# Shaping a nanobody against a bacterial amidase

Our target was an N-acetylmuramoyl-L-alanine amidase from Vibrionaceae, or possibly one domain of it. The site lay across helices and adjoining loops, where acidic side chains mingled with exposed hydrophobic ones.

Target sequence: MRIAIVIGHSVLSQGAKNEQLGLSEYQFNELIAQDVARELVKEGFTPFIIYRQAYVDLPNDINQTNPDLILSLHCNAFDAKASGTTMIYCGGSTKGKIFAECLQQSVVNALGLRDRGIEGRTTGRGVTLLKNTKAPVVIAEPFFIDNYDELLSVLEKEDHNVLSNAYVSAIIETKKRFQNSFVTY

Starting nanobody: DVQLVESGGGLVQPGGSLRLSCAASGDTSRINLMGWYRQAPGKQRELVATISRRGKTIYADSVKGRFTISRDNAKNTVYLQMNSLRPEDTAVYYCNAIVLDPGREFSNYWGQGTLVTVSS

Backbone model:
């Protein structure tokens, strides 16, 4: 099973940043992407790490890997105080919703952060990625990187691969749910 | 409390190498994350690299592939191997340790800094 792991943002535009640690969304998620890919290989998956070139080209760059699932790694940010986990899928996608549910449950259980729920999105941020990719896709926002205590808690847990393993467990569970004869379209 | 002492700074030609060391003392059992930061004259302090207790590393993109952070837990020491040095790497380099205190609060500790000068 082929898994596209998309690192949110790029070297030249690194997304949200935690000012206290000087740590960017891109820097954090590159670490996560490497760890997730390593564990997916051990579990018998074929991961592809996607570094963003031009944003307009991103859906095509992903689709060329012919993935079965697409995990886009991000972090949330707002006012340095907001907290919690959310997963964003393409509104109207049955398989995308299943993947988002598996991710949300796994990451909330692993991190113990506020459950902000999943979001089916049809307009706004990320919709170019969600609508123009062919495989089930989720944009993961597991925590608020601008929240200092939340970032440090996540970094402590990730020393034991807690978030990375939660992503892998969710991918395994999604595969099982897609193989279930009770899955309806 | 944790005390951090940096060493290994100095003057080096472009393309040269230096190895920075930071020895931690005091209550080192609760150190969660260690790292190197740098501050060039007239600039804000910026992240260079971090390393977790179990060896997970994050690098600033400007140093990736040239610098290597490492950690000797038996000596409570973190290192920064700096290769292919450039004039832009000239800065005071600070060691940082983040400690998880009882009650799940985080405390920051900083070294005094060590000067690295890369002559043009």
């Amino acid at each position: 099973m082929r898994i596209a792991i998309v690192i949110g943002h790029s070297v030249l535009s690194q997304g949200a940043k935690n000012e206290q640690l000087g740590l960017s969304e891109y820097q954090f998620n590159e670490l996560i992407a490497q760890d997730v890919a390593r564990e997916l290989v051990k579990e018998g998956f074929t991961p592809f790490i996607i570094y963003r070139q031009a944003y307009v080209d991103l859906p095509n760059d992903i689709n060329q890997t012919n993935p079965d699932l697409i995990l886009s790694l991000h972090c949330n940010a707002f006012d340095a105080k907001a907290s919690g986990t959310t997963m964003i899928y393409c509104g109207g996608s049955t398989k995308g919703k299943i993947f988002a549910e598996c991710l949300q449950q796994s990451v909330v259980n692993a991190l113990g952060l506020r459950d902000r729920g999943i979001e089916g999105r049809t307009t706004g941020r990320g919709v170019t990625l969600l609508k123009n990719t062919k495989a089930p896709v989720v944009i993961a926002e597991p925590f608020f990187i601008d929240n200092y205590d939340e970032l440090l808690s996540v970094l402590e847990k990730e020393d034991h691969n807690v978030l990375s393993n939660a992503y892998v467990s969710a991918i395994i569970e999604t595969k099982k749910r897609f193989q279930n004869s009770f899955v309806t379209y | 409390d944790v005390q951090l002492v940096e060493s290994g700074g100095g003057l080096v030609q472009p393309g040269g190498s230096l190895r920075l060391s930071c020895a931690a003392s005091g209550d080192t059992s609760r150190i969660n994350l260690m790292g190197w930061y740098r501050q060039a004259p007239g600039k804000q302090r910026e992240l260079v690299a971090t390393i977790s207790r179990r060896g997970k590393t994050i690098y600033a993109d400007s140093v990736k592939g040239r610098f290597t952070i490492s950690r000797d837990n038996a000596k409570n020491t973190v290192y920064l191997q700096m290769n292919s040095l450039r004039p832009e790497d000239t800065a005071v380099y600070y060691c940082n340790a983040i400690v998880l205190d009882p009650g799940r609060e985080f405390s920051n500790y900083w070294g005094q800094g060590t000067l690295v000068t890369v002559s043009s």

All structures and binding changes here were computed, and none was measured. Numbering is sequential along each chain, without an antibody scheme.

At the start, the nanobody's CDR2 gathered around target D159, its CDR3 lay along the helix from Y148 to E156, and its framework reached target L21 and E30. Each round made substitutions in the reference, the best design so far.

## 1. K56R and R104G

We began with K56R and R104G, and the modelled interface deteriorated sharply. In CDR2, arginine kept the lysine's salt bridge to target D35 and hydrogen bond to N161, but no longer packed against D159. In CDR3, glycine gave up the salt bridge to target E156. Either loss could have mattered.

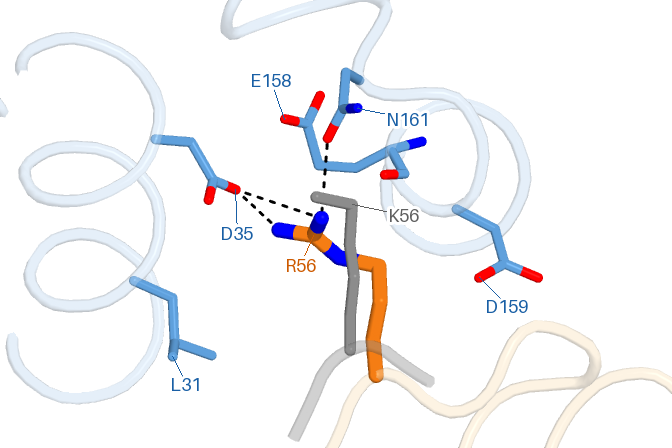
K56R beside target D35, E158, D159 and N161, with the old side chain gray, the new one orange and target residues blue. Throughout, dashed lines are the polar contacts of just the one model drawn; the text counts only contacts that most of the models share.

## 2. R54Y and R104N

Pairing R54Y with R104N was expected to reduce affinity greatly. In CDR2, tyrosine still lay against target D159 and H160, but lacked the arginine's hydrogen bond to the D159 backbone. Asparagine made no lasting contact, and packing on target E158 and S153 slipped elsewhere. Removing positive charges may have been costly on such an acidic surface.

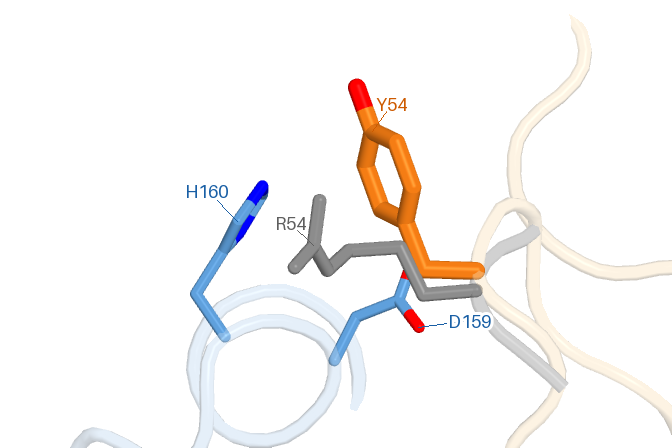
R54Y with target D159 and H160.

## 3. S52A and R104G

With S52A and R104G, the modelled interface deteriorated. Alanine still touched target D159 but had no hydroxyl to preserve the CDR2 serine's hydrogen bond. The salt bridge to target E156 went too, as did binder F106's packing on S153. Because R104 never changed alone, its share remained uncertain.

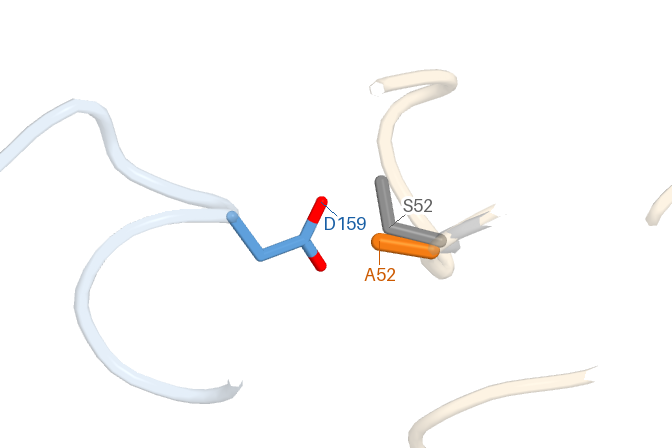
S52A next to target D159.

## 4. R53F and Y59E

R53F and Y59E, both in CDR2, left predicted affinity about the same. Before and after, these positions only grazed target D159 and Q27, respectively. Notice that binder R104 lost its salt bridge to E156 without an evident penalty, so that bridge alone probably did not explain the earlier setbacks.

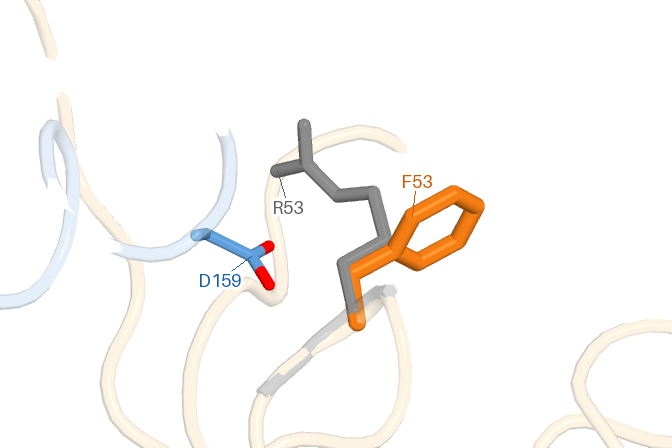
R53F beside target D159.

## 5. K56N and F106L

Next came K56N and F106L, expected to reduce affinity severely. The model could not place this variant reliably, so we had no new contacts to inspect. Short, neutral asparagine could not reproduce the lysine's salt bridge to target D35, and leucine removed the CDR3 ring that had rested on L152 and S153. Both were plausible causes.

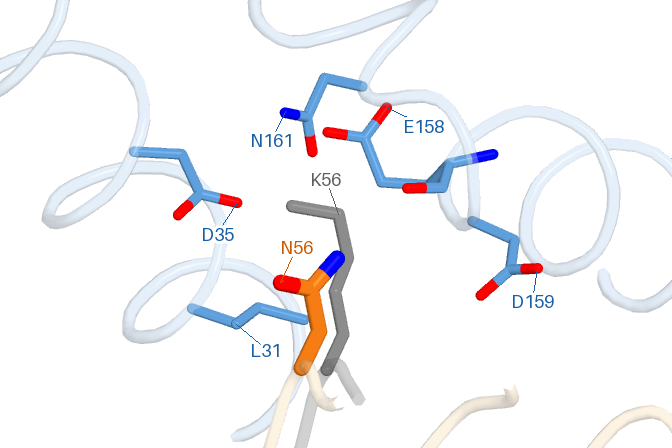
K56N with target D35, E158, D159 and N161.

## 6. R53S and Y59N

The modelled interface deteriorated under R53S and Y59N. Serine actually gained a hydrogen bond to target D159, while asparagine stayed at the fringe of Q27. Binder R104 drew away from target E156 and from the similarly charged K157. These contacts did not explain the decline well, and the added hydrogen bond was no guarantee of progress.

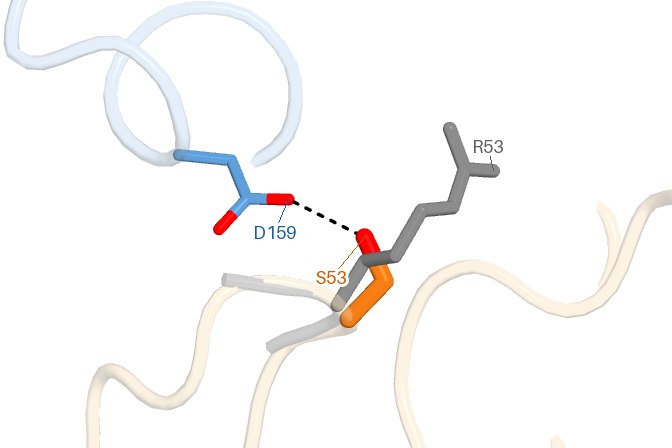
R53S beside target D159.

## 7. F106W and N108V

In CDR3, F106W and N108V left the modelled interface essentially unchanged. Tryptophan covered target L152 and S153 as phenylalanine had, suggesting room for a larger ring. Valine could not keep the asparagine's hydrogen bond to target Y148, and binder R104's salt bridge disappeared again. We stayed with the starting design.

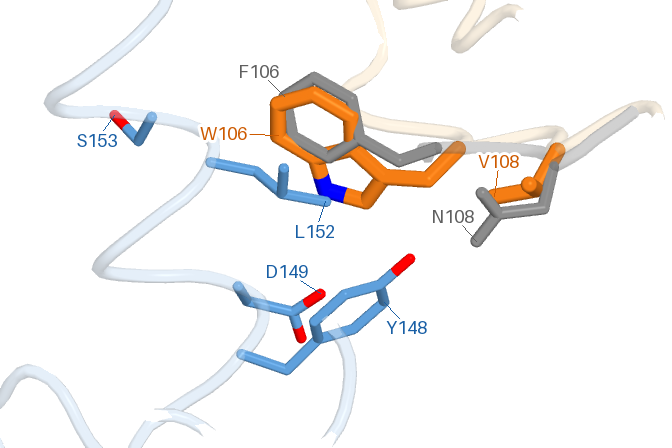
F106W and N108V along target Y148, D149, L152 and S153.

## 8. R53L and N108T

R53L with N108T was expected to enhance affinity. Position 53 now hydrogen-bonded to target D159 through its backbone, so leucine may have helped by subtly settling the loop. Threonine preserved the hydrogen bond to target Y148, while binder N32 eased off E156. We could not divide the credit, and both substitutions entered the reference.

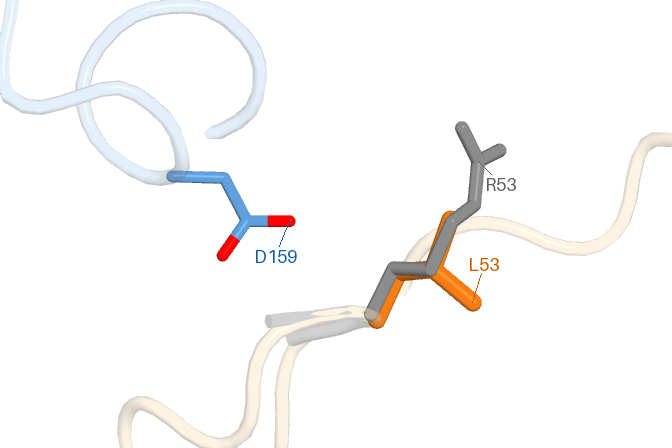
R53L next to target D159.

## 9. S52H and Y59H

After S52H and Y59H, the modelled interface deteriorated badly, and no dependable binding arrangement emerged. The small serine had sat against target D159 and hydrogen-bonded to it, so a histidine ring may have crowded that spot. Y59 had hardly met the target, although an indirect effect there remained possible.

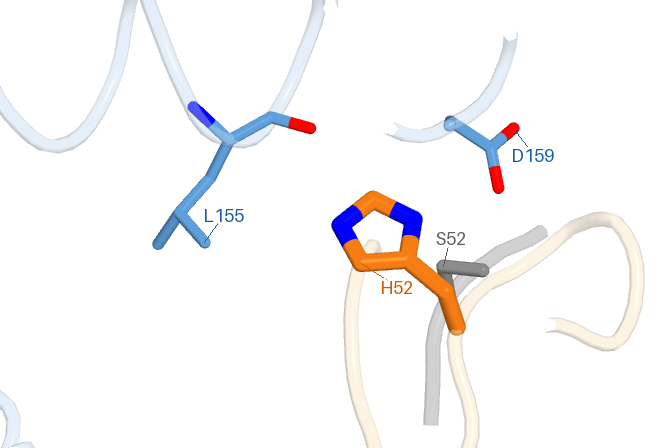
S52H with target L155 and D159.

## 10. Y59S and F106L

Y59S and F106L were expected to reduce affinity markedly. Serine lost even the tyrosine's faint touch on target Q27. Leucine held on to target L152 but not S153, and binder K56 shifted away from target L31 and R38. Branched leucine perhaps covered this helix less well than a flat ring, though Y59S could also have contributed.

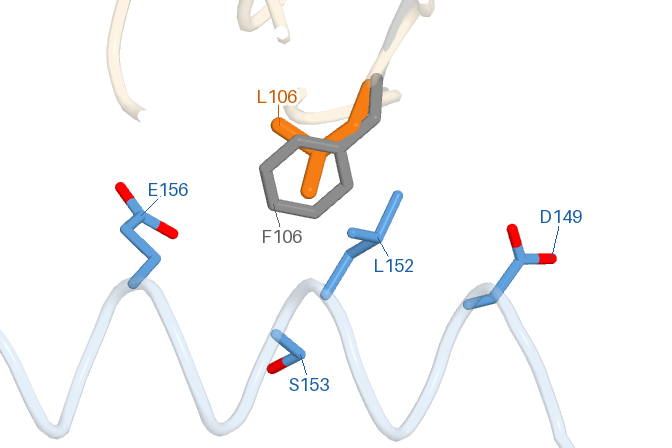
F106L facing target D149, L152, S153 and E156.

## 11. F106Y and T108P

With F106Y and T108P, the modelled interface improved. Tyrosine retained the packing on target L152 and S153, extended it to Y148, and hydrogen-bonded to E156, a bond its hydroxyl could supply. Its backbone also bonded to Y148, perhaps compensating for the hydrogen bond that proline gave up. The contacts pointed toward tyrosine without isolating it, and both substitutions were carried forward.

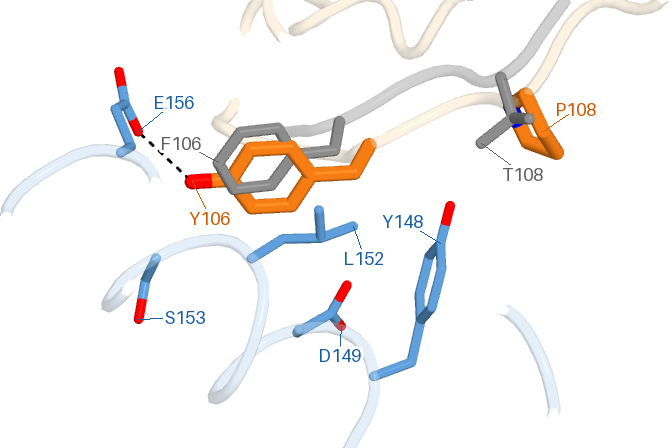
F106Y and T108P against target Y148, D149, L152, S153 and E156.

## 12. R54F and Y106R

Introducing R54F and Y106R was expected to reduce affinity drastically, and the variant found no trustworthy placement. Phenylalanine removed the positive charge beside target D159, while arginine replaced the ring spread over Y148, L152 and S153. Even near acidic residues, a charge was probably a poor exchange for that packing.

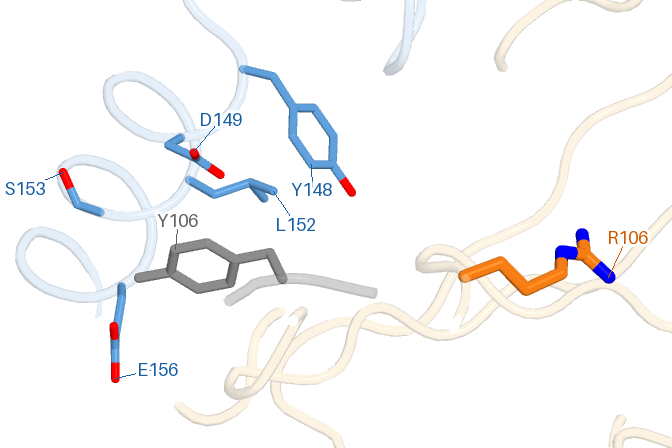
Y106R laid onto the earlier design's pose, with target Y148, D149, L152, S153 and E156.

## 13. N32G and L100T

Predicted affinity held roughly steady with N32G and L100T. Both original residues, in CDR1 and CDR3 respectively, had only skimmed target E156. Glycine withdrew and threonine remained marginal, so little seemed to be lost or gained. The reference stayed as it was.

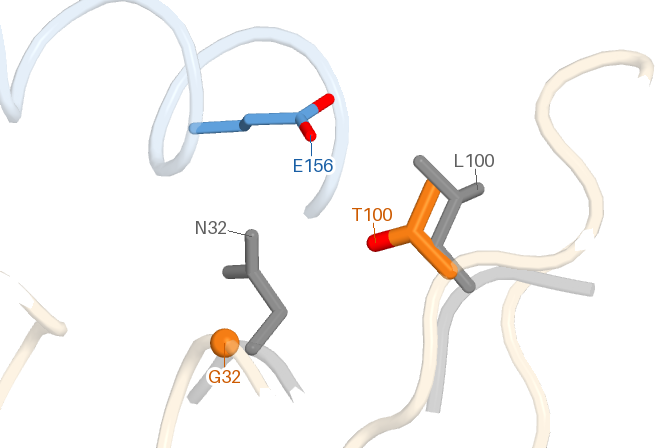
L100T and N32G near target E156.

## 14. R54Y and Y59D

The modelled interface deteriorated steeply with R54Y and Y59D, leaving no credible complex to examine. Tyrosine displaced the arginine packed against target D159 and H160, while aspartate added negative charge facing an acidic site. Every aromatic replacement of R54 had now fared badly, though always alongside another substitution.

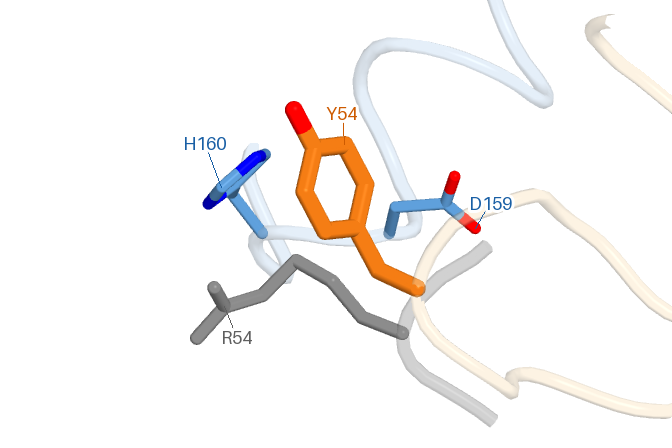
R54Y beside target D159 and H160.

## 15. L100K and E105K

L100K and E105K were expected to enhance affinity. These CDR3 positions had contributed little contact. Now K100 packed on target E156 and formed a salt bridge with it, as R104 let go, and K105 paired with target D149. Binder Y106 also gained packing and a backbone hydrogen bond to D149. Better charge matching was the likely explanation, and both lysines joined the reference.

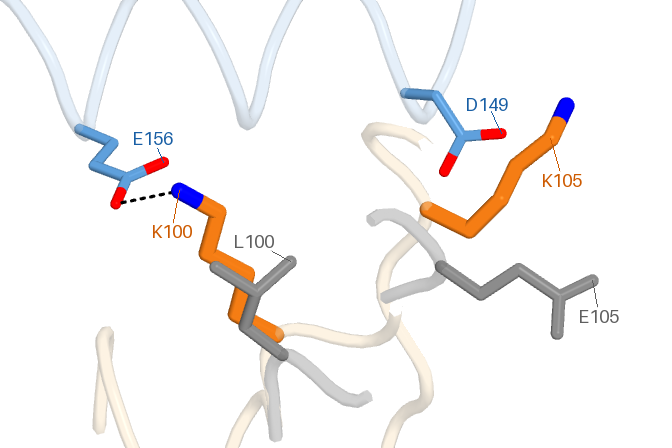
L100K and E105K with target D149 and E156.

## 16. N32P and S107K

N32P and S107K made no appreciable difference to the modelled interface. Proline packed on target E156, and binder R30 formed a salt bridge there, but Y106 lost its hold on D149. Gains and losses may have cancelled. The new CDR3 lysine only brushed target Y148 and found no acidic partner, and neither substitution was kept.

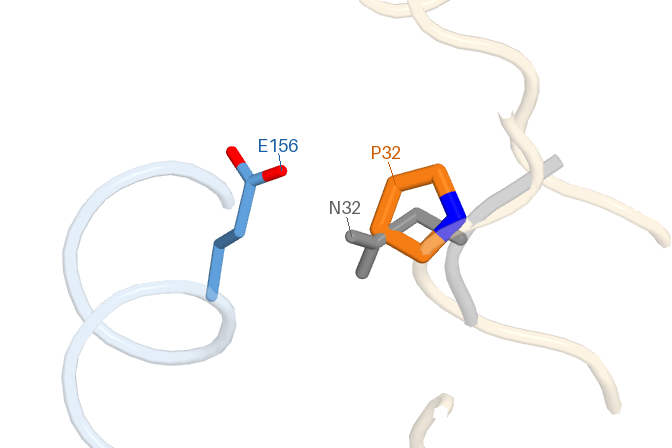
N32P beside target E156.

## 17. L53D and Y106L

Under L53D and Y106L, the modelled interface deteriorated dramatically. Aspartate lost the backbone hydrogen bond to target D159 and set one negative charge near another. Leucine kept only the packing on target L152, surrendering the tyrosine's contacts with Y148, D149, S153 and E156. Repulsion and lost coverage probably both contributed.

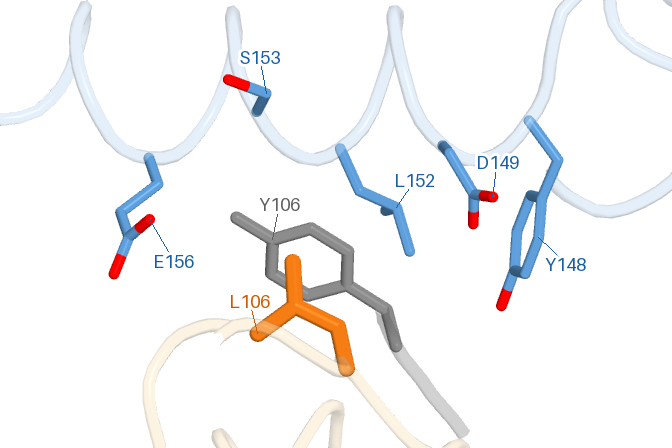
Y106L with target Y148, D149, L152, S153 and E156.

## What this target wants

The best design came from round 15 and carried R53L, L100K, E105K, F106Y and N108P relative to the start. Its interface was confidently modelled, and it was expected to enhance affinity greatly over the starting nanobody.

Final nanobody: DVQLVESGGGLVQPGGSLRLSCAASGDTSRINLMGWYRQAPGKQRELVATISLRGKTIYADSVKGRFTISRDNAKNTVYLQMNSLRPEDTAVYYCNAIVKDPGRKYSPYWGQGTLVTVSS

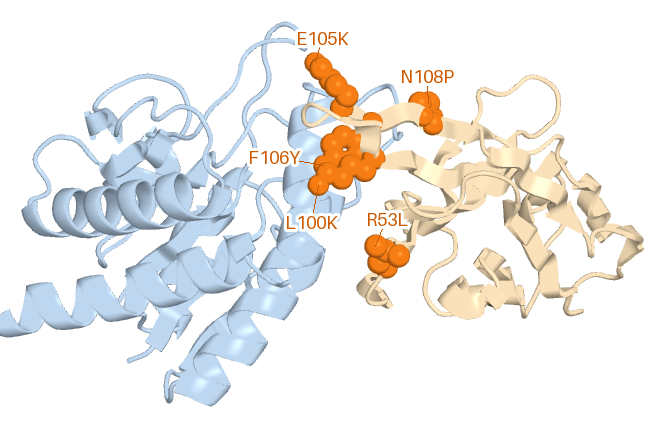
The final complex, with the target pale blue, the binder pale orange and side chains that differ from the start as orange spheres.

Since substitutions came in pairs, these preferences are inferences. In CDR2, the predictions favored a small hydroxyl at S52 for target D159, arginine at 54 against D159 and H160, and lysine at 56 reaching D35. Leucine suited position 53, whose contact came through the backbone.

In CDR3, they favored an aromatic ring at 106 over target L152 and S153, especially tyrosine, which also reached E156. Lysines at 100 and 105 matched target E156 and D149, while positions 32 and 108 tolerated variety. Binder Y37, L47, I58 and I98 supplied hydrophobic packing, and D61 and K64 met target Q14 and E30, but these were never varied.

The predictions argued against bulk at 52, aromatics at 54, negative charge at 53, and leucine or arginine at 106. They also counselled caution in replacing K56, Y59 or R104, although the last two had little direct contact in the final model. Above all, they favored aromatic coverage of the target's helix, flanked by positive charges placed within reach of acidic partners.